Side-chain replacements in an antibody Fv against a bacterial winged helix-turn-helix domain

The target is a bacterial winged helix-turn-helix DNA-binding domain, which may be one part of a larger protein. Its site combines a largely nonpolar helical surface, a more polar patch of strands, and a loop that offers both side-chain and backbone groups for hydrogen bonding. All structures and binding effects here are model predictions, and experiments might show otherwise.

Target sequence: MGSNAASGWTMFSNHAHVLICLVEDPTRTLREVAARVGITERAVQRIVSDLEEAEIVARQRVGRRNEYKLFLDKPLRHPLESHRTMAEVVALITQR

Starting Fv: VH: EVTLKESGPALVKPTQTLTLTCTFSGFSLEADRVGIGWIRQPPGKALEWLANIYYEGRKNYNPSLKNRLTISKDTSKNQVVLTMTNMDPVDTATYYCARIRQSSFDVWGQGTMVTVSS VL: DIQMTQSPSSLSASVGDRVTITCLASEDIYRQLAWYQQKPGKAPKLLIYAAKHLQSGVPSRFSGSGSGTDYTLTISSLQPEDFATYYCQQSLISPWTFGGGTKVEIK

The two are predicted to dock like this:
């Protein structure tokens, strides 16, 4: 269930949520990512475009589907957090 | 053509500070949004990562070397400099610089051998 | 730190053989893995990035696979110029760490 419907905010942005989904399975369709994050597919497409522009994500066509390459050594963007990397956020959230 | 070349002393005495310069050409850290890393390899042993610096100025250091390492860049000279303090004979190795692109070291310098002995 | 355990440490093979090298990470590295080739007296050369993607100019007989903690480099038909030492390397978290290397020798 999407947290945006219930509370209106979360500690991590939907950019982080989309990134996590692609880290978990880089062959997911953007429709599947949208369902998992709880936002529209159009919003996911915009987020993926942002991540591609920042060179955190690159897509490659494999048959009829996209596969996503991830480059997690990129810094976080806000000046308060730019000494940390995408990899550190991914590890914090995904390592149980 | 993308090239990187390491320069610095071949011989350093214990306790001295090593300064290595990586001079690169054929790309720009800023324009290409890439980084430079330093890696060393003791004779006959595996590769060991030392430090990274990226186009935006972010730095990462191998924590096992504590505060012995300092990395900096001079964009106008296409140079990255690594200093390593308090050298010890166990630090004897070939030192490489390499370009960081797509989370990997895609082009390497030829390496420079640094021997630490009395 | 993430430990990278490479196996075997060495192997002997003939030209034309299929060669497989394994790299095990001590925890999930989310395909943040590269493979390098190093010949004696030379710097390493990048072969594979992001676990499975071939670097430009690298022959297609090289391939990478794996996910989670288990990764593999395969050379589908070994050539004379492929006798070298191969290293895997994780780039998920600091310190970036390399495997111990696999030396591929001519039989």
């Amino acid at each position: 269930m999407g947290s945006n419907a219930a509370s209106g905010w979360t500690m991590f942005s939907n950019h982080a949520h989309v990134l996590i989904c692609l880290v978990e399975d880089p062959t997911r369709t953007l429709r599947e990512v949208a369902a998992r994050v709880g936002i529209t597919e159009r919003a996911v497409q915009r987020i993926v475009s942002d991540l591609e522009e920042a060179e955190i994500v690159a897509r490659q066509r494999v048959g009829r589907r996209n596969e996503y390459k991830l480059f997690l050594d990129k810094p976080l963007r806000h000046p308060l957090e730019s000494h940390r990397t995408m990899a550190e956020v991914v590890a914090l959230i995904t390592q149980r | 053509e993308v090239t990187l070349k390491e320069s610095g002393p071949a011989l350093v005495k214990p306790t001295q500070t090593l300064t290595l310069t990586c001079t690169f050409s054929g790309f720009s850290l800023e324009a290409d949004r890439v980084g430079i890393g330093w890696i060393r390899q003791p004779p006959g042993k595996a590769l060991e990562w030392l430090a990274n610096i990226y186009y935006e100025g972010r730095k990462n250091y191998n924590p096992s070397l504590k505060n012995r390492l300092t990395i900096s860049k001079d964009t106008s000279k296409n140079q990255v400099v690594l200093t390593m303090t308090n050298m010890d004979p166990v630090d004897t190795a070939t030192y490489y610089c390499a370009r960081i692109r797509q989370s990997s070291f895609d082009v390497w310098g030829q390496g420079t051998m640094v021997t630490v002995s009395s | 730190d993430i430990q990278m355990t490479q196996s075997p440490s060495s192997l002997s093979a003939s030209v034309g053989d299929r060669v497989t090298i394994t790299c095990l990470a001590s925890e999930d590295i989310y395909r943040q893995l590269a493979w390098y080739q190093q010949k004696p007296g030379k710097a390493p050369k990048l072969l594979i990035y992001a676990a499975k993607h071939l670097q430009s100019g690298v022959p297609s007989r090289f391939s990478g696979s794996g996910s989670g903690t288990d990764y593999t480099l395969t050379i589908s038909s070994l050539q004379p110029e492929d006798f070298a030492t191969y290293y895997c390397q994780q780039s998920l978290i600091s310190p970036w760490t390399f495997g111990g290397g696999t030396k591929v020798e001519i039989k």

Binder residues are marked HC for the heavy chain or LC for the light chain, and residues without a prefix belong to the target. Numbering runs sequentially along each chain and follows no antibody scheme.

In the starting design, which serves as the first lead, HC Y54, HC R58, HC S103 and LC W96 gather around D73 in the target loop. LC Y49, LC K52 and LC H53 face the strands, while LC Y30 and LC L92 rest against the helices.

The replacement HC R58K, in CDR-H2, is predicted to make the binder less sticky toward the target. The arginine hydrogen-bonds to the backbone of D73 and lies against P75, whereas the lysine cannot be placed reliably. Lysine keeps the positive charge, which suggests that the reach or flat shape of the guanidinium group matters here.

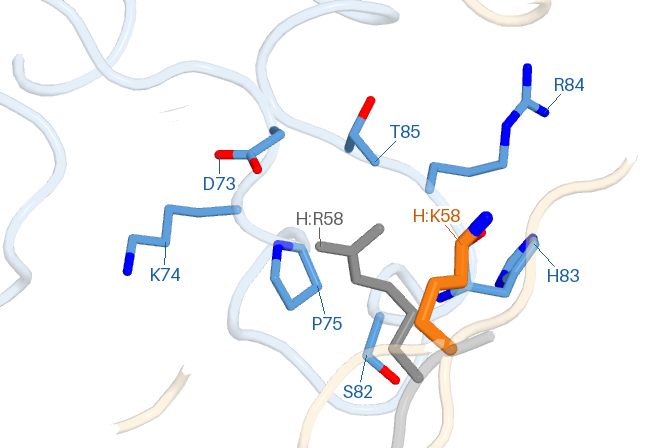
HC R58K near target D73, P75 and H83, with the old side chain in gray, the new one in orange and target residues in blue. Dashes in these pictures mark polar contacts in a single prediction; the text counts only contacts that most of the models share.

The LC H53Q variant, set against the current lead, is a weaker binder in the model. This CDR-L2 histidine forms a hydrogen bond with Q60 and leans on K69. Glutamine can also form hydrogen bonds, but its position is uncertain. One plausible loss is the flat ring, a good partner for the hydrocarbon stem of a lysine.

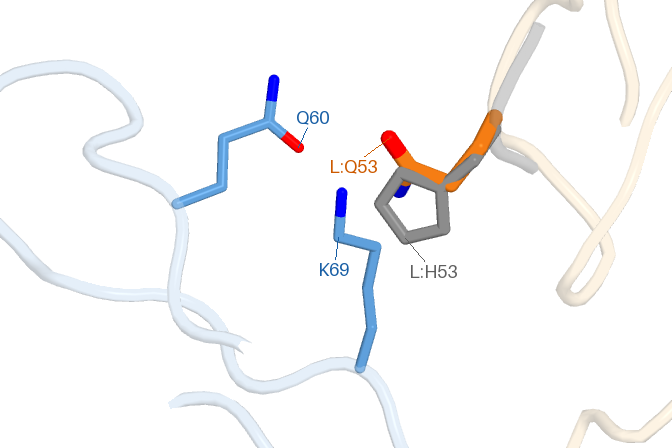
LC H53Q beside target Q60 and K69.

With HC S103N, in CDR-H3, binding is expected to be looser than in the current lead. The serine hydroxyl makes a hydrogen bond to D73. No dependable arrangement emerges for asparagine, so it is only an inference that a larger side chain fits poorly among the groups surrounding this aspartate.

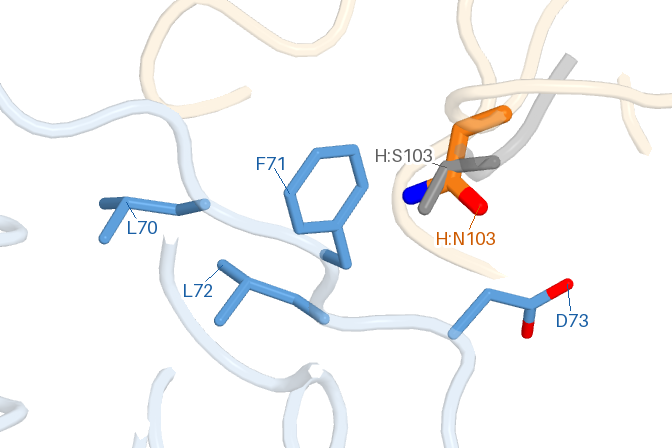
HC S103N with target residues L70 through D73.

The replacement LC R31K, in CDR-L1, lessens the binder's predicted hold on the target. The arginine donates a hydrogen bond to the backbone of V23 and rests on P26. The lysine's contacts are unresolved, but positive charge alone again seems insufficient.

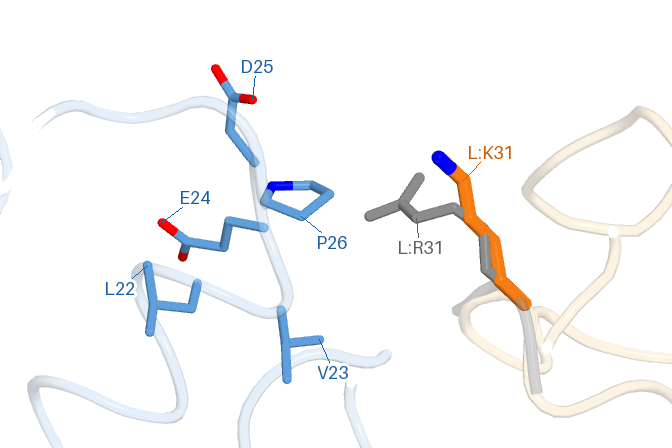
LC R31K near target V23, E24 and P26.

The HC R58N variant is computed to bind more weakly than the current lead. Asparagine is polar but much shorter than arginine, and may be unable to reach the backbone of D73 while also covering P75. The model offers no trustworthy geometry to confirm this.

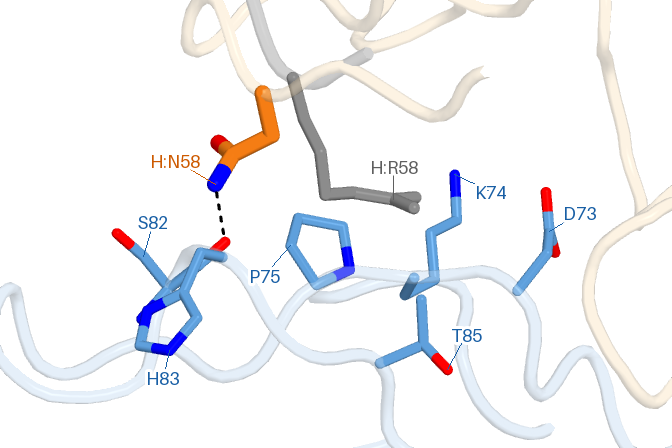
HC R58N with target D73, K74 and P75.

For HC R58I, the prediction is also a looser complex. Isoleucine could in principle lie against P75, but its branched hydrocarbon cannot supply the arginine's hydrogen bond to D73, and its placement remains in doubt. Charged, polar and nonpolar substitutes all fall short, which points to arginine's combination of length and hydrogen-bond donors.

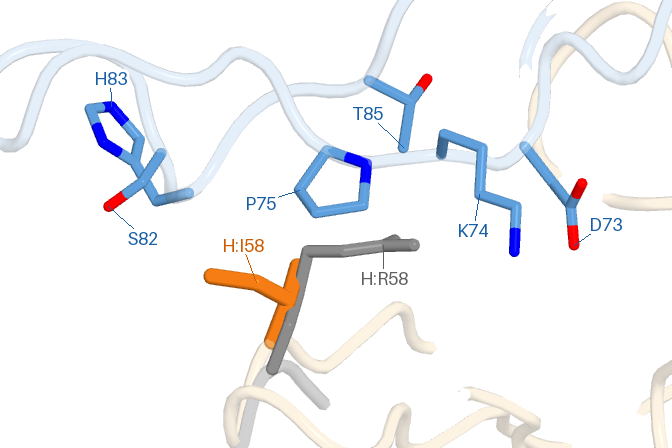
HC R58I near target D73, P75 and S82.

The replacement LC R31H leaves the modelled binder less sticky toward the target. Where arginine spans the backbone of V23 and the ring of P26, histidine has no well-defined position. It is shorter and mostly neutral, and like lysine it lacks the guanidinium group that may suit this spot. The starting design remains the current lead.

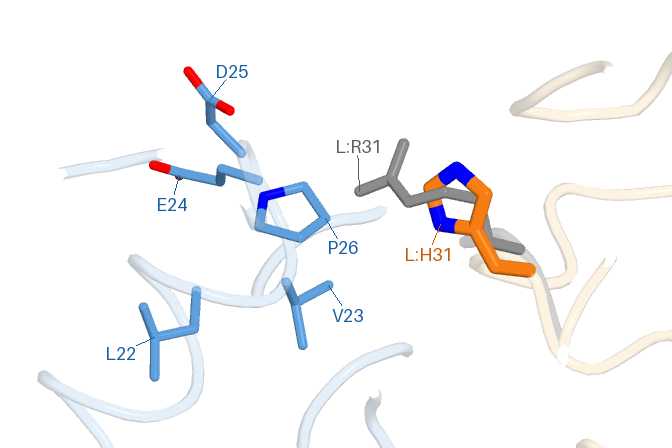
LC R31H alongside target residues L22 through P26.

The LC L92F variant, set against the current lead, is predicted to be a far stronger binder. Leucine at this CDR-L3 position touches only A87, whereas phenylalanine extends across L72, A87, V90 and A91. The ring probably fills a nonpolar patch between loop and helix that leucine leaves partly uncovered. Contacts also appear elsewhere: HC R33 forms a salt bridge with E55, and LC I93 settles against A87 and E88. Some of the gain may therefore come from better seating of the whole Fv. This variant becomes the current lead.

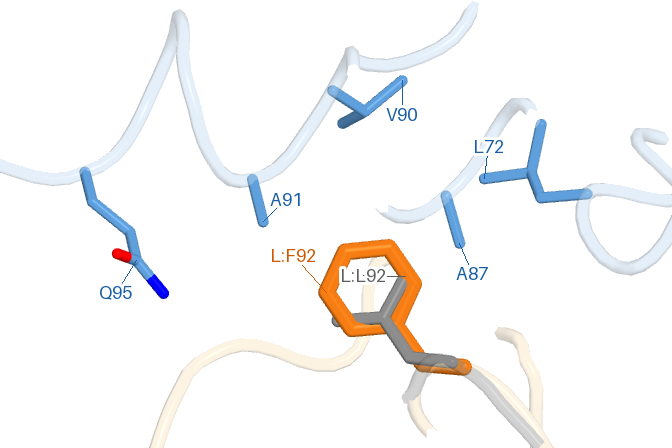
LC L92F among target L72, A87, V90 and A91.

Adding LC I93L at the neighboring position gives a binder expected to be tighter than the current lead. Isoleucine and leucine both lie against A87 and E88, so the contacts do not explain the gain. Moving the branch point away from the backbone may allow a more comfortable fit. The replacement is carried forward with LC L92F.

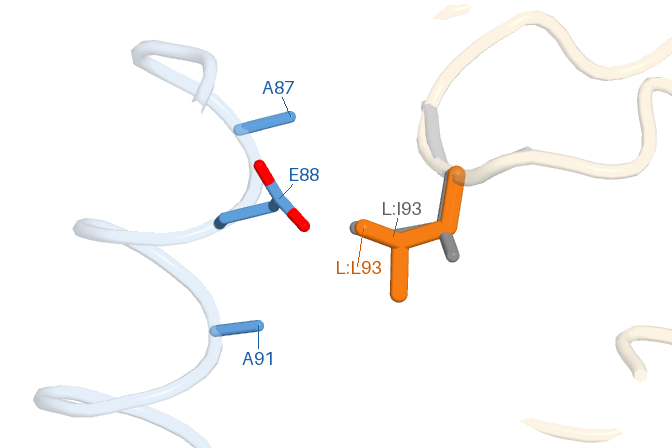
LC I93L beside target A87, E88 and A91.

The replacement LC H53W makes the binder stickier toward the target in the model. Histidine's hydrogen bond to Q60 gives way to broad contact between the indole and Q60, V62, E67 and K69. Although most of these residues are polar, their hydrocarbon stems can join V62 to form a platform for a large ring. Together with the glutamine result, this suggests that aromatic surface counts for more here than hydrogen bonding. LC W53 joins the current lead.

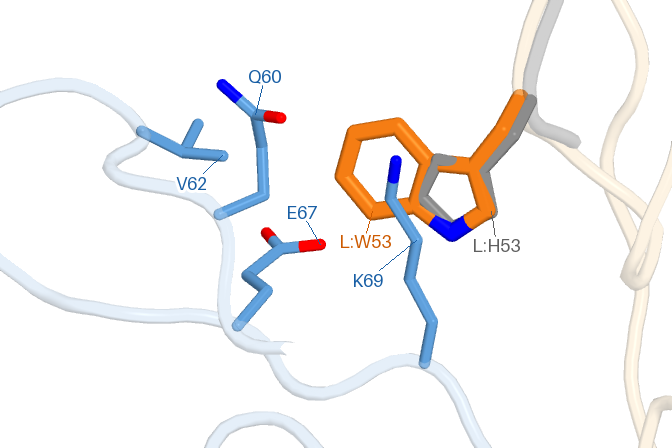
LC H53W with target Q60, V62, E67 and K69.

The LC Q32W variant is computed to be a far weaker binder than the current lead. The CDR-L1 glutamine hydrogen-bonds to the backbone of L70 and L72 and also nestles against L72. Tryptophan finds no reliable placement. Backbone groups demand partners at precise distances and angles, and a bulky indole probably cannot stand in for the amide. Glutamine is retained.

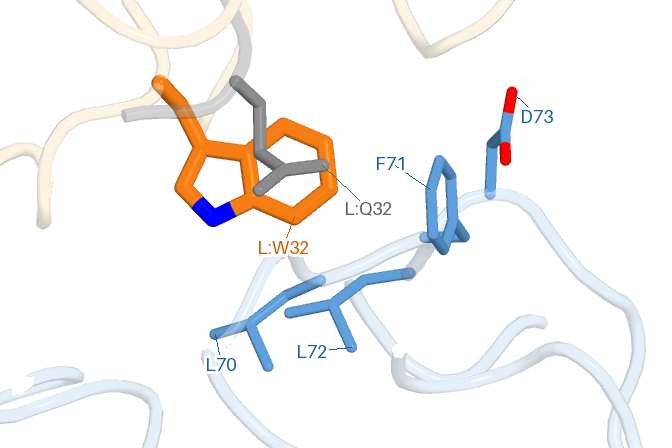
LC Q32W near target L70, F71 and L72.

With LC Y30F, predicted binding is about on par with the current lead. Phenylalanine keeps the tyrosine's contacts with V23, V90 and T94 but gives up its hydrogen bond to T94. The ring appears to do most of the work, perhaps because water serves the threonine about as well as the hydroxyl does. The lead keeps its tyrosine.

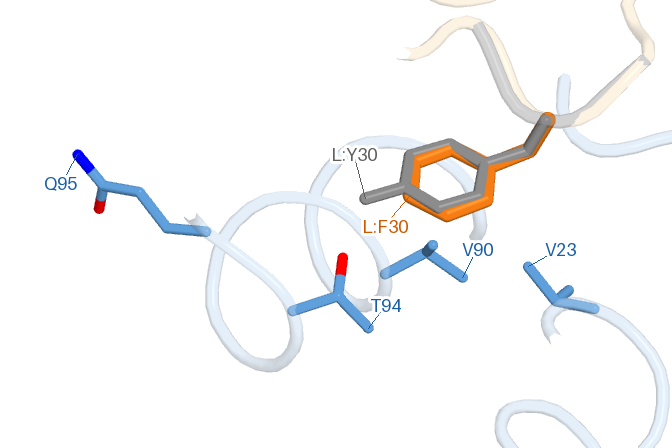
LC Y30F among target V23, V90 and T94.

The replacement HC E56L, in CDR-H2, reduces the binder's computed hold on the target. The glutamate only grazes P75 in the current lead, and leucine makes no lasting contact. Nearby, HC R58 loses its hydrogen bond to the backbone of D73 and instead lies against H83, bonding to that residue's backbone. HC R33 also gains a backbone hydrogen bond with K74. The glutamate may thus act indirectly, by helping to orient HC R58, and it stays in the lead.

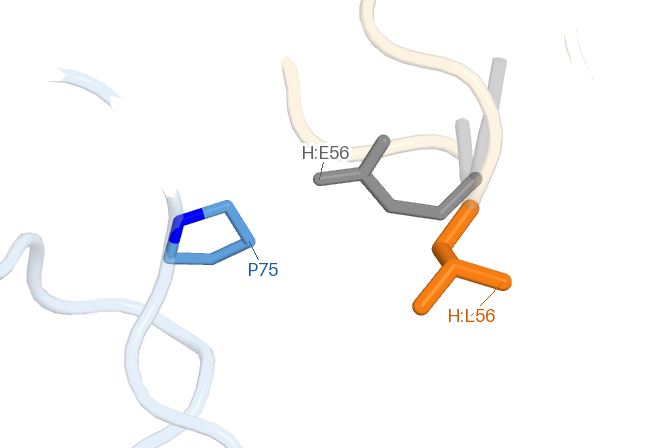
HC E56L beside target P75.

The LC D28Y variant, compared with the current lead, is a roughly equivalent binder in the prediction. The CDR-L1 aspartate only brushes Q95. With tyrosine, a backbone hydrogen bond to Q95 appears, while LC E27 loses its own bond to that residue. The exchange seems to cancel out, and the replacement is not carried forward.

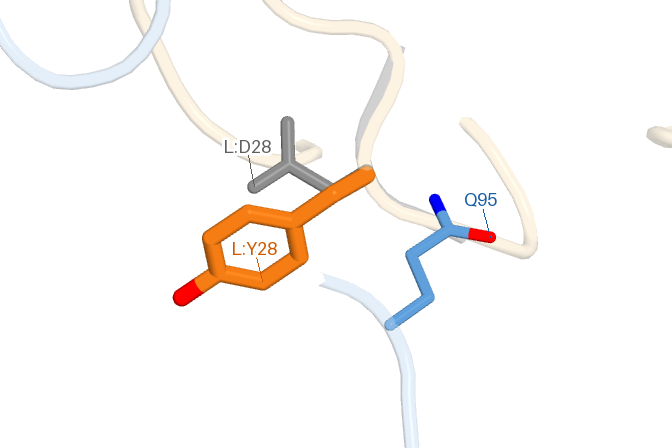
LC D28Y beside target Q95.

For HC S103F, the expected result is a far looser complex than the current lead. Serine here touches F71 and hydrogen-bonds to D73, while phenylalanine lies against F71, D73 and K74 without that bond. HC Y54 also loses both its hydrogen bond and its packing with D73, although LC W96 gains a hydrogen bond to it. At Q95, a backbone hydrogen bond involving LC D28 replaces the bond from LC E27. The likely cost is a large nonpolar ring crowding a carboxylate and displacing its polar partners, consistent with the size limit suggested by asparagine. Serine is retained.

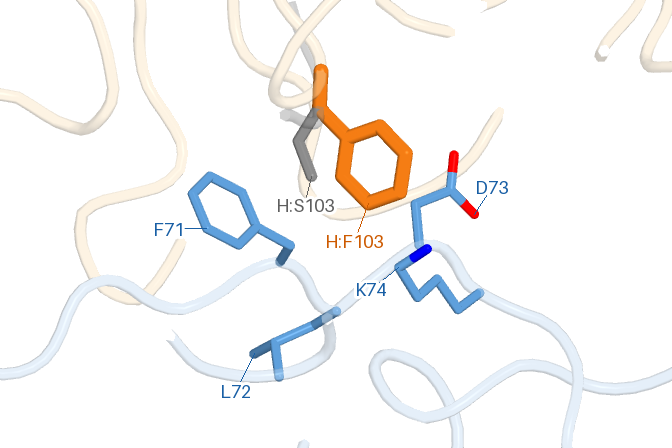
HC S103F with target F71, D73 and K74.

The best design of the series carries LC H53W, LC L92F and LC I93L with an unchanged heavy chain, and is predicted to bind far better than the starting Fv.

Final Fv: VH: EVTLKESGPALVKPTQTLTLTCTFSGFSLEADRVGIGWIRQPPGKALEWLANIYYEGRKNYNPSLKNRLTISKDTSKNQVVLTMTNMDPVDTATYYCARIRQSSFDVWGQGTMVTVSS VL: DIQMTQSPSSLSASVGDRVTITCLASEDIYRQLAWYQQKPGKAPKLLIYAAKWLQSGVPSRFSGSGSGTDYTLTISSLQPEDFATYYCQQSFLSPWTFGGGTKVEIK

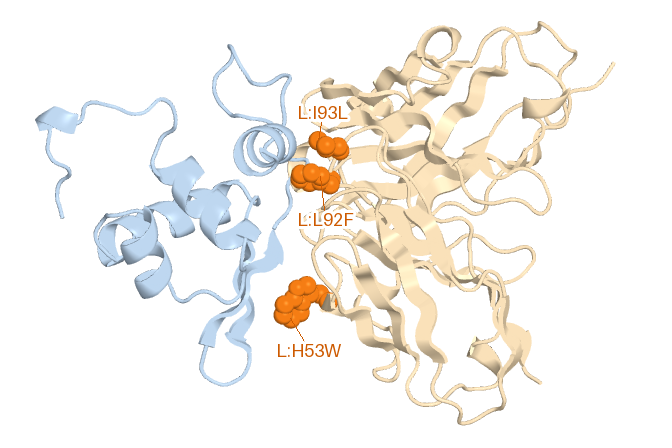
The final complex, with the target in pale blue, the binder in pale orange and the side chains of LC W53, LC F92 and LC L93 as orange spheres.

Against this target, the predictions favor broad rings on the helices and strands. LC F92 gives the largest gain, covering L72, A87, V90 and A91, and leucine is preferred to isoleucine beside it at LC 93. Tryptophan at LC 53 suits the strand surface, where LC K52 pairs with E67 and LC Y49 bonds to K69. Either tyrosine or phenylalanine serves at LC 30.

Along the target stretch from L70 to P75, the predictions favor precisely placed polar groups: glutamine at LC 32 and arginine at HC 58 for the backbone, and a small serine at HC 103 sharing D73 with HC Y54. Arginine is also preferred at LC 31, near P26. The changes to avoid are added bulk at LC 32 or HC 103, shorter substitutes for either arginine, loss of the ring at LC 53, and leucine in place of HC E56, which appears to matter despite having little direct contact with the target.